# Tuning a minibinder against the phosphodiesterase Gmr

The surface this binder covers on Gmr, a cyclic di-GMP phosphodiesterase from Ferrovum, is a largely hydrophobic patch where a helix lies beside several strands, with polar side chains around the rim. The binder is a 92-residue miniprotein of helices and strands. All structures and binding effects described here are computed, and none is measured.

Target sequence: MKVPPQRTGHRLISHDGGDMTHGNPTDKNPQTNKSSSPMIHAEKVLDHVLDHLFDSVIMASTDGLITSFNRAATLTFGYTRAEALGQNVTLLMPEPHCTHHDQHIRHFLDWGGIIPSSQNRELVGKRKNGEVFPITLVLTSVEQSPGDWIFIAIVRDLTQVDAALQNLRFTAYSDPLTGLPNRLLLMDRLSQAIRSLNRESPGIALLFVDLDHFKPINDNFGHHVGDLVLRETATRLQSCVRESDTIARLGGDEFIVLLMGVENPLSALGIGEKIRETLNDPFILESVSPLTLSASIGMTFCQTHAIDAENLIRQADFAMYRAKAQGRNTVVSYTTAQDLR

Starting binder: SFEEEQREILRELGLDYDELLAAENPEEVARRIRRAFGITEEETQESLPSVRHGGLKFVLIPVETDDGREFVIVVVVSANGRIIMVLAVEID

A model of the two together, with the target as the first chain:
């Protein structure tokens, strides 16, 4: 509550001419002797200021030798200031292919760009322990006189940001119960696969898988048991397909399988039948007797750009509905006239 | 990014990065900062601290916000007097 004098805006903290050598004003400075060089005080003040930055600040000479290395740089790269000063800036980069001495400046310019630039660039750095890690770099270069260059690099370590971004992508694109792709990721992959189709390549197939009589499992045994069934279903589906194929859970007891590189519809039907048979095997779950289930599976095959992802899913869904109408526990291929209605 | 953050910090202080970078000399930067902070002519009698390092001149302009946050605006000047970089650094 005891607020100092009234101010209407920000306040400039200024002092007499020279350098910013005054530390805390309350500190009793023993200025009884003037043997301290202004350069020594000035460098300590600059170091103190630069050490407040979270980003690494690295300065280098024409020869690429490090002349300034702030506290953030020591933490980021793992070298002490004493270890880094006087070393070539290539110490902080992945191994260059050429190690001849006249390449030192070139590597520094390549790391940050060839011409003086303040643009952010997404590059990599190398720590003392050898770890290569993602960075952004702002590089300023100045030719003070012909052939006399000064470089200032501001480096941000993206390791934690990159990990957080990957986690956000997992949350946005994955089903939390099974870890399978969700609808959003499936749609992206399916659209990409359709755009990549041509007359000379194999087609793709889409299988819509719906567990028969899944609601009674939840009703009779509780959602925990239903969740175990869904996780086991995901595992079994994964065992039936290749790493290039995609399995997604849309929610509830509905799964979609995107098969890549399908030579003909009969091979996709074969995979659909393998899935159906595998899901017929008893579910061995903790704390309950084995459960027996089946699945109704609809399939469609695509070898053309003429249909979009949503329509292809609708075709497989219609075929799956027909599988249910035919008595469940079966695989049905889409046909155009009847399945559209 | 670092550049977007620096621009935002300067904007929060009532300053524009591009205007500061375009100034002819560090004294003009100081005048623009004083104007943004409402400093009178009486408060402008003092010279700005500077440090030479690696052939560059670092002009250090300490400022304080209304809520008591302290910053140092670092103006990096080449040997021929051009401003090549401006940084805003928050101090404890």
């Amino acid at each position: 509550m005891k607020v100092p004098p009234q101010r209407t805006g920000h306040r400039l903290i200024s002092h007499d001419g020279g350098d910013m050598t005054h530390g805390n004003p309350t500190d009793k400075n023993p200025q009884t002797n003037k043997s301290s060089s202004p350069m020594i005080h000035a460098e300590k003040v600059l170091d103190h200021v630069l050490d407040h930055l979270f980003d690494s600040v690295i300065m280098a000479s024409t020869d690429g030798l490090i002349t300034s290395f702030n506290r953030a740089a020591t933490l980021t790269f793992g070298y002490t200031r004493a270890e880094a000063l006087g070393q070539n800036v290539t110490l902080l980069m992945p191994e260059p292919h050429c190690t001849h001495h006249d390449q030192h400046i070139r590597h520094f310019l390549d790391w940050g760009g060839i011409i003086p630039s303040s643009q952010n660039r997404e590059l990599v750095g190398k720590r003392k322990n050898g770890e290569v890690f993602p960075i952004t770099l702002v590089l300023t270069s100045v030719e003070q006189s012909p052939g006399d260059w000064i470089f200032i690099a501001i480096v941000r370590d993206l390791t934690q940001v990159d990990a957080a971004l990957q986690n956000l992508r997992f949350t946005a694109y994955s089903d939390p119960l099974t870890g399978l792709p969700n609808r959003l990721l499936l749609m992206d992959r399916l659209s990409q696969a359709i755009r990549s189709l041509n007359r000379e390549s194999p087609g793709i197939a889409l299988l819509f898988v719906d567990l028969d009589h899944f609601k009674p499992i939840n009703d009779n045994f509780g959602h925990h048991v239903g969740d175990l069934v869904l996780r086991e279903t995901a595992t079994r589906l994964q065992s039936c397909v290749r790493e290039s194929d995609t399995i997604a859970r849309l929610g509830g007891d509905e799964f979609i399988v995107l098969l890549m590189g399908v030579e003909n519809p009969l091979s996709a039907l074969g995979i659909g039948e393998k899935i159906r048979e595998t899901l017929n095997d008893p579910f061995i779950l903790e704390s309950v007797s084995p459960l027996t289930l089946s699945a109704s599976i609809g399939m469609t095959f695509c070898q053309t750009h003429a249909i979009d992802a949503e329509n292809l899913i609708r075709q497989a869904d219609f075929a799956m509905y027909r599988a249910k109408a035919q008595g469940r526990n079966t695989v049905v291929s889409y046909t155009t006239a009847q399945d559209l209605r | 990014s670092f550049e977007e953050e620096q621009r935002e910090i300067l904007r929060e202080l009532g300053l524009d990065y591009d205007e500061l970078l375009a100034a002819e000399n560090p004294e003009e930067v100081a005048r623009r900062i004083r104007r943004a902070f409402g400093i009178t002519e009486e408060e402008t009698q003092e010279s700005l601290p500077s440090v030479r390092h690696g052939g560059l001149k670092f002009v250090l302009i300490p400022v304080e916000t209304d809520d008591g946050r302290e910053f140092v605006i670092v103006v990096v000047v080449s040997a021929n007097g051009r401003i090549i970089m401006v940084l805003a650094v928050e101090i404890d």

At the start, the binder's strands cover target residues including L46, V49, M59 and I152. Its first helix reaches the target's D55 and R156, while other parts meet the target's N-terminal stretch from G9 to S14. Each mutant is made from the running best and compared with it.

## E5I/E46L/E64D/S78E

Problem: Binder E5 forms a salt bridge with target R156, close to target D55, and binder E46 hydrogen-bonds to target S14. Binder E64 holds target R11 by a salt bridge and a backbone hydrogen bond and touches target I13, while binder S78 grazes target V142 and Q144. What follows from changing all four?

Solution: Computed binding goes down sharply, and the starting design stays. The mutant cannot be placed reliably, so its contacts are unknown. Disturbed salt bridges may contribute, but no single change can be blamed.

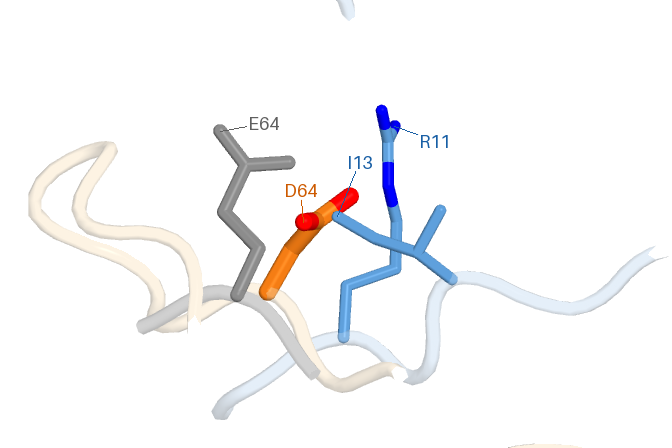
E64D near target R11 and I13, with the mutant overlaid on the earlier pose, the old side chain in gray, the new in orange and target residues in blue. Here and below, any dashes link polar atoms that lie close in one sampled model; the discussion ignores those that don't recur across predictions.

## G55D

Problem: The backbone of binder G55, in a loop, hydrogen-bonds to target Q144. How does aspartate fare here?

Solution: The mutant is a far poorer predicted binder and is dropped. No dependable complex emerges. The loop may need glycine's small size or its unusual backbone freedom.

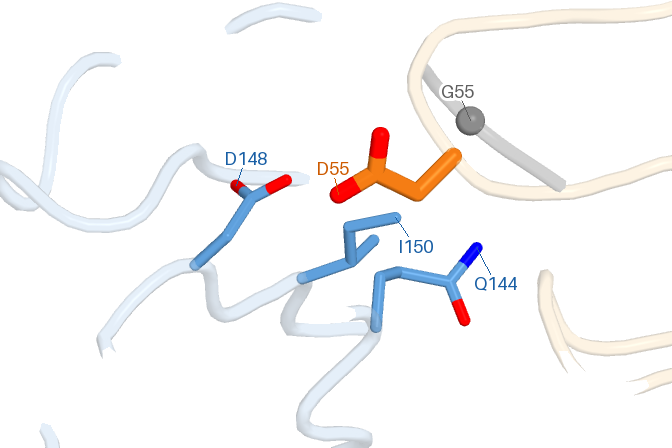
G55D overlaid on the earlier pose, with target Q144, D148 and I150.

## F58Y

Problem: F58, in the binder's second strand, rests against target L46 and M59. What does adding a hydroxyl do?

Solution: It is predicted to destabilize the complex severely, so phenylalanine stays. The binder's position becomes uncertain. A likely cause is the cost of burying a polar group among hydrophobic side chains without a hydrogen-bond partner.

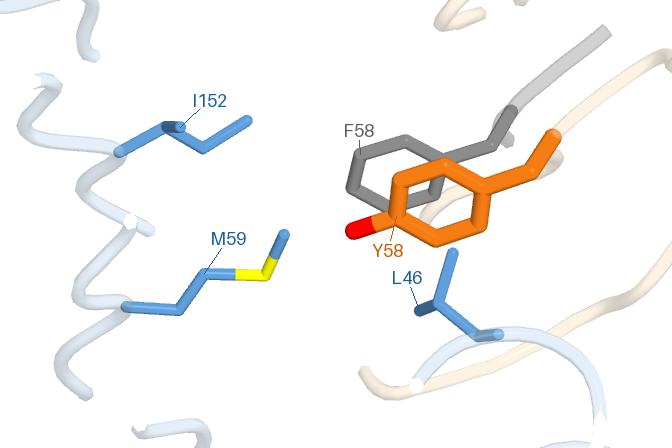
F58Y with target L46, M59 and I152.

## S50Y

Problem: Binder S50, in a loop, only brushes target A42. What happens with a much larger tyrosine?

Solution: Predicted affinity is higher, and S50Y joins the running best. The tyrosine also just brushes A42, while binder P62 loses its backbone hydrogen bond with target I13 and binder E64 stops leaning on that residue. These contacts do not explain the gain.

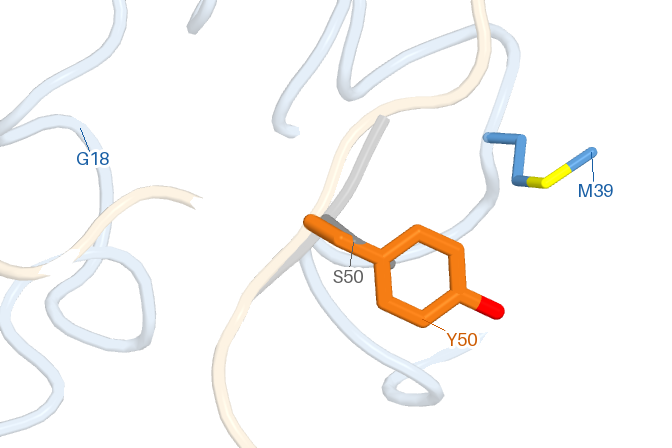
S50Y with target G18 and M39.

## E5S

Problem: E5, in the binder's first helix, pairs with the target's positive R156 but lies near its negative D55. What is the net effect of a neutral serine?

Solution: The change is expected to reduce affinity greatly and is discarded. Serine scarcely reaches R156, and the binder shifts. The salt bridge seems to be worth more than relief from the nearby like charge, which may also bear on the earlier mutant containing E5I.

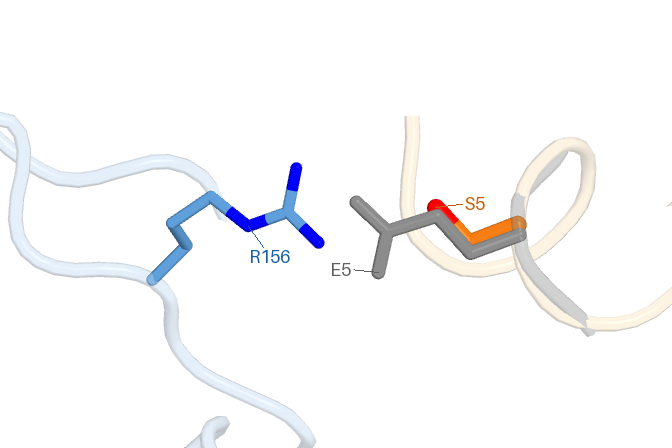
E5S with target R156.

## M85I

Problem: M85, in the binder's fourth strand, lies against target T140, I152 and I154. How does another hydrophobic residue, isoleucine, compare?

Solution: Predicted affinity is much lower, and methionine is retained. The mutant has no trustworthy placement. Isoleucine branches next to the backbone, so it probably cannot follow this surface as the longer, flexible methionine does.

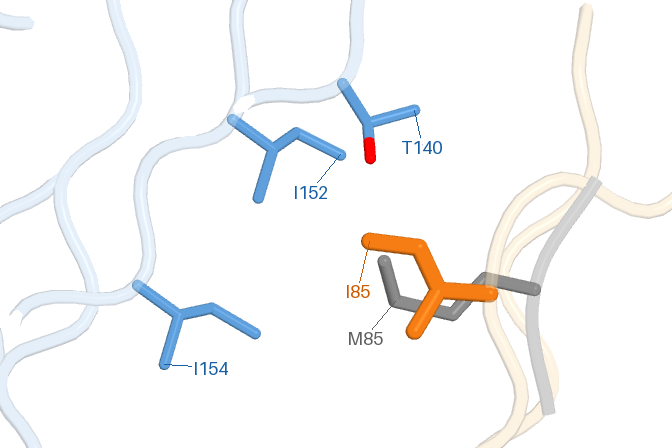
M85I with target T140, I152 and I154.

## A79D

Problem: Binder A79, in a loop, hydrogen-bonds through its backbone to target Q144. What does aspartate do at this position?

Solution: Computed binding goes up, and A79D is carried forward with S50Y. Binder D79 keeps the hydrogen bond and now also rests against Q144. The binder shifts, and its E5 is no longer close to target D55. Either the added contact or the eased repulsion could account for the gain.

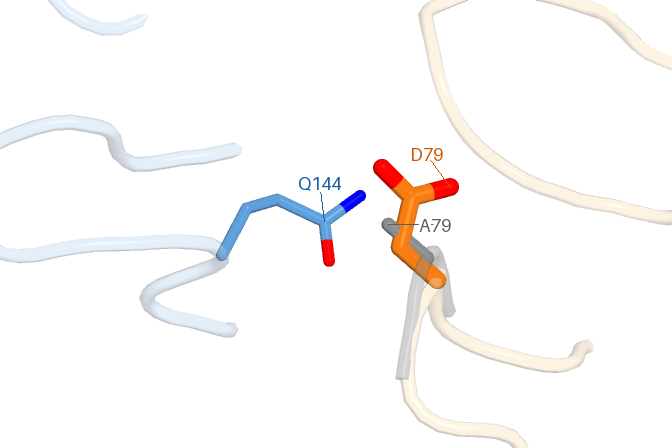
A79D with target Q144.

## R52Q/L56Y/D66E/E70Q

Problem: L56, in the binder's second strand, nestles against target M59, I150 and I152. Binder R52 and D66 skim target M39 and P4 respectively, and binder E70 has no lasting partner. How does this combination fare?

Solution: It yields a much poorer predicted binder and is set aside. No reliable arrangement is found. Tyrosine may be too bulky or polar for the leucine's hydrophobic site, although the other changes could share responsibility.

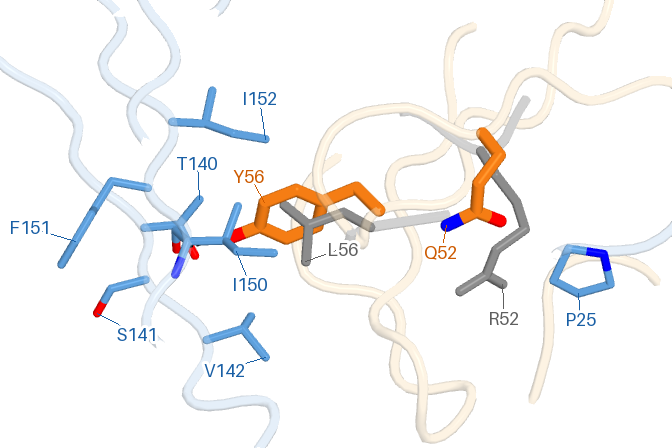
L56Y and R52Q with target residues including T140, V142, I150 and I152.

## E64D

Problem: In the running best, E64 on the binder's second strand makes only glancing contact with target H10. What if it alone is shortened to aspartate?

Solution: Predicted affinity is about the same, and the running best stands. Binder D64 grazes target T8. In the shifted complex, binder D92 gains contact and a backbone hydrogen bond with target H52, while binder E5 again approaches target D55, effects that may cancel. This does not clear E64D in the first mutant, where there was still a salt bridge to lose.

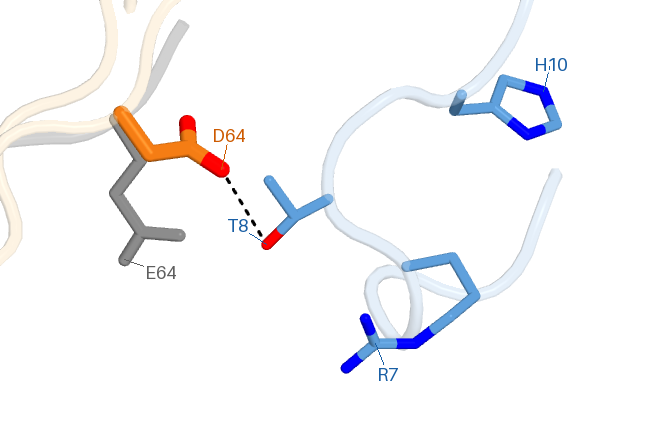
E64D with target R7, T8 and H10.

## F37R/G54A/P62K/S78D

Problem: Each of these binder residues touches the target only lightly: helix residue F37 at R7, strand residue P62 at H10, loop residue G54 at M59 and I150, and loop residue S78 at V142 and Q144. What comes of replacing them together?

Solution: The set is predicted to stabilize the complex, and all four changes enter the running best. Binder A54 sits against target M59 and T67. Binder R37 and K62 have no steady partners, and D78 keeps the serine's light contacts.

As the binder shifts, its L60 meets target L46, and its H53 trades a hydrogen bond to the backbone of target T67 for one to target S68. Closer packing around the new methyl group is a plausible reason for the gain, but no mutant isolates G54A.

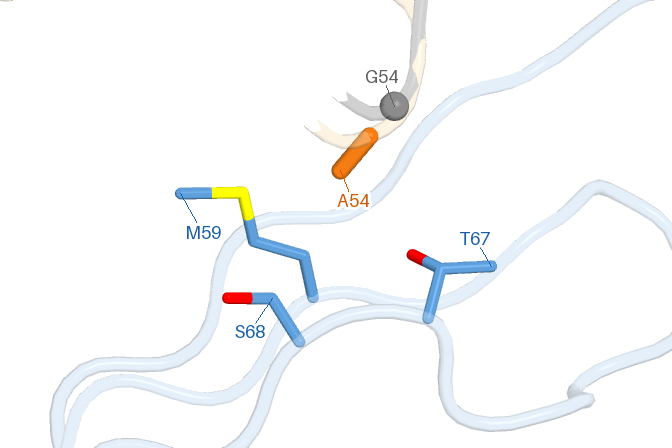
G54A with target M59, T67 and S68.

## R34T

Problem: R34, in the binder's third helix, touches target L12 in the starting design but now has no stable contact. What does threonine do?

Solution: Computed binding is essentially unchanged, and R34 stays. The binder shifts, but threonine finds no partner either, suggesting that this position now lies outside the interface.

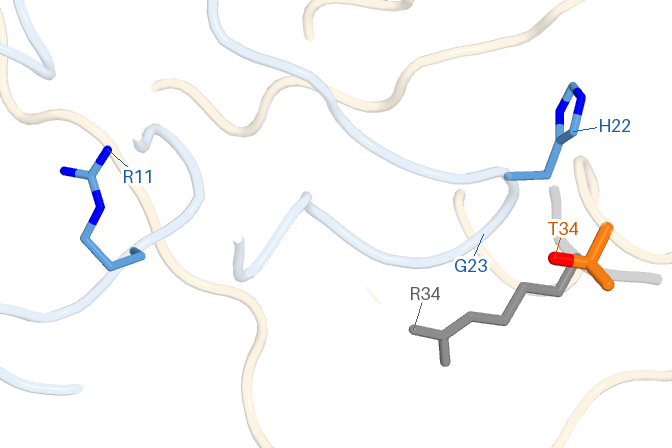
R34T with target R11, H22 and G23.

## G55A

Problem: Binder G55, next to the new A54, still makes its backbone hydrogen bond to target Q144. What does a methyl group do here?

Solution: Computed binding goes down steeply, so glycine is kept. Alanine loses the hydrogen bond and only skims target Q144 and I150. As the binder moves, its A54 leaves target M59. Its H53 loses contact with target L46 and the hydrogen bond to target S68, returning to the backbone of target T67. Together with G55D, this suggests that even a small side chain disturbs the loop.

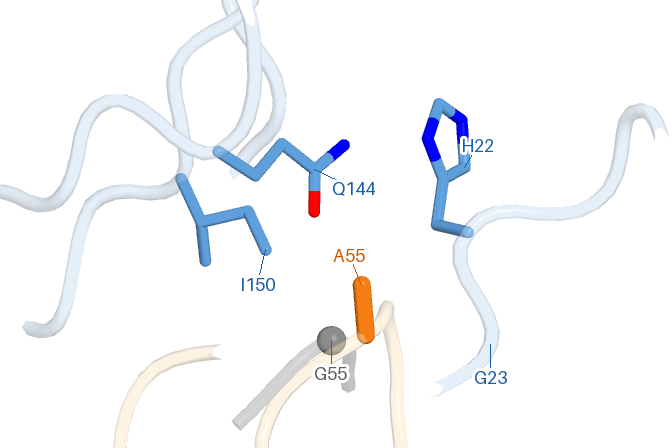
G55A with target H22, G23, Q144 and I150.

## F2E/H53F/L60T/V89R

Problem: Binder F2 lies against target D55 and I154, and binder H53 touches target L46 and hydrogen-bonds to target S68. Binder L60 covers target V45 and L46, and binder V89 meets target V49, H52 and L53. What results from these four changes?

Solution: Predicted affinity is far lower, and the mutant is rejected. Its position on the target is unresolved. Three hydrophobic side chains become polar or charged, and phenylalanine cannot make histidine's hydrogen bond. Any of these could contribute.

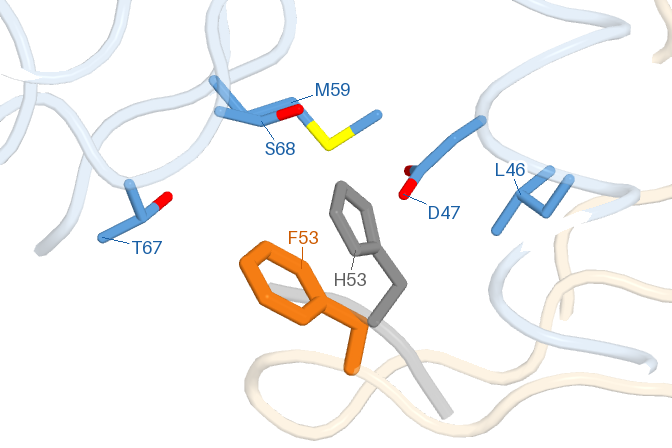
H53F overlaid on the earlier pose, with target L46, D47, M59, T67 and S68.

## E42L

Problem: Binder E42 sits in a loop with no persistent target contact. What effect does a hydrophobic leucine have?

Solution: The mutant is about as good a predicted binder as the running best and is not adopted. Despite a shift in the complex, leucine finds no steady partner, presumably because it is too far from the target.

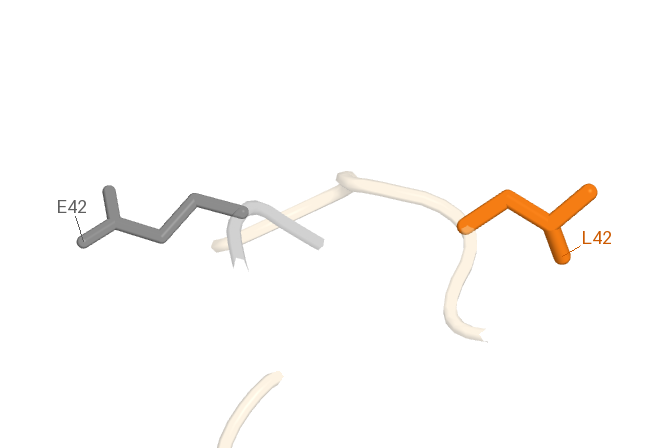
E42L, with the earlier binder overlaid on the new pose and no target residue near enough to draw.

## The resulting design: F37R/S50Y/G54A/P62K/S78D/A79D

The overall best carries these six changes. It is a far better predicted binder than the starting design, and its interface is modelled with confidence.

Final binder: SFEEEQREILRELGLDYDELLAAENPEEVARRIRRARGITEEETQESLPYVRHAGLKFVLIKVETDDGREFVIVVVVDDNGRIIMVLAVEID

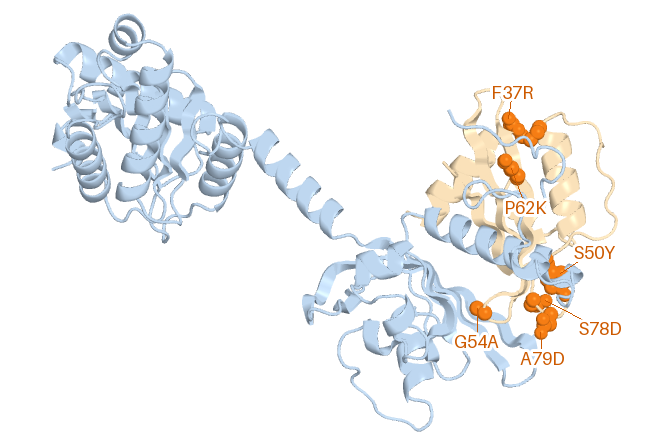
The whole final complex, with the target in pale blue, the binder in pale orange and side chains that differ from the start as orange spheres.

## What this target wants from a binder

The predictions favor a closely fitted hydrophobic center. Binder V51, F58, L60, V72 and V89 cover the target helix around L46 and V49, while binder F2, L56, I84 and M85 cover the target strands around V142, I150, I152 and I154. Phenylalanine is preferred at binder position 58 and methionine at 85, where even tyrosine and isoleucine, respectively, are expected to reduce affinity greatly.

At the rim, the predictions favor glutamate at binder position 5 to pair with target R156, and glycine at 55 and aspartate at 79, whose backbones bond to target Q144. Tyrosine at binder position 50 is favored for unclear reasons. Binder H53 beside target S68 and binder A54 against target M59 also belong to the best design, though neither is tested alone.

The changes to avoid are those that put polar groups in the hydrophobic center, remove the salt bridge to target R156, or add a side chain at binder position 55. Contacts with the target's N-terminal stretch appear dispensable, since they fade as predicted affinity rises.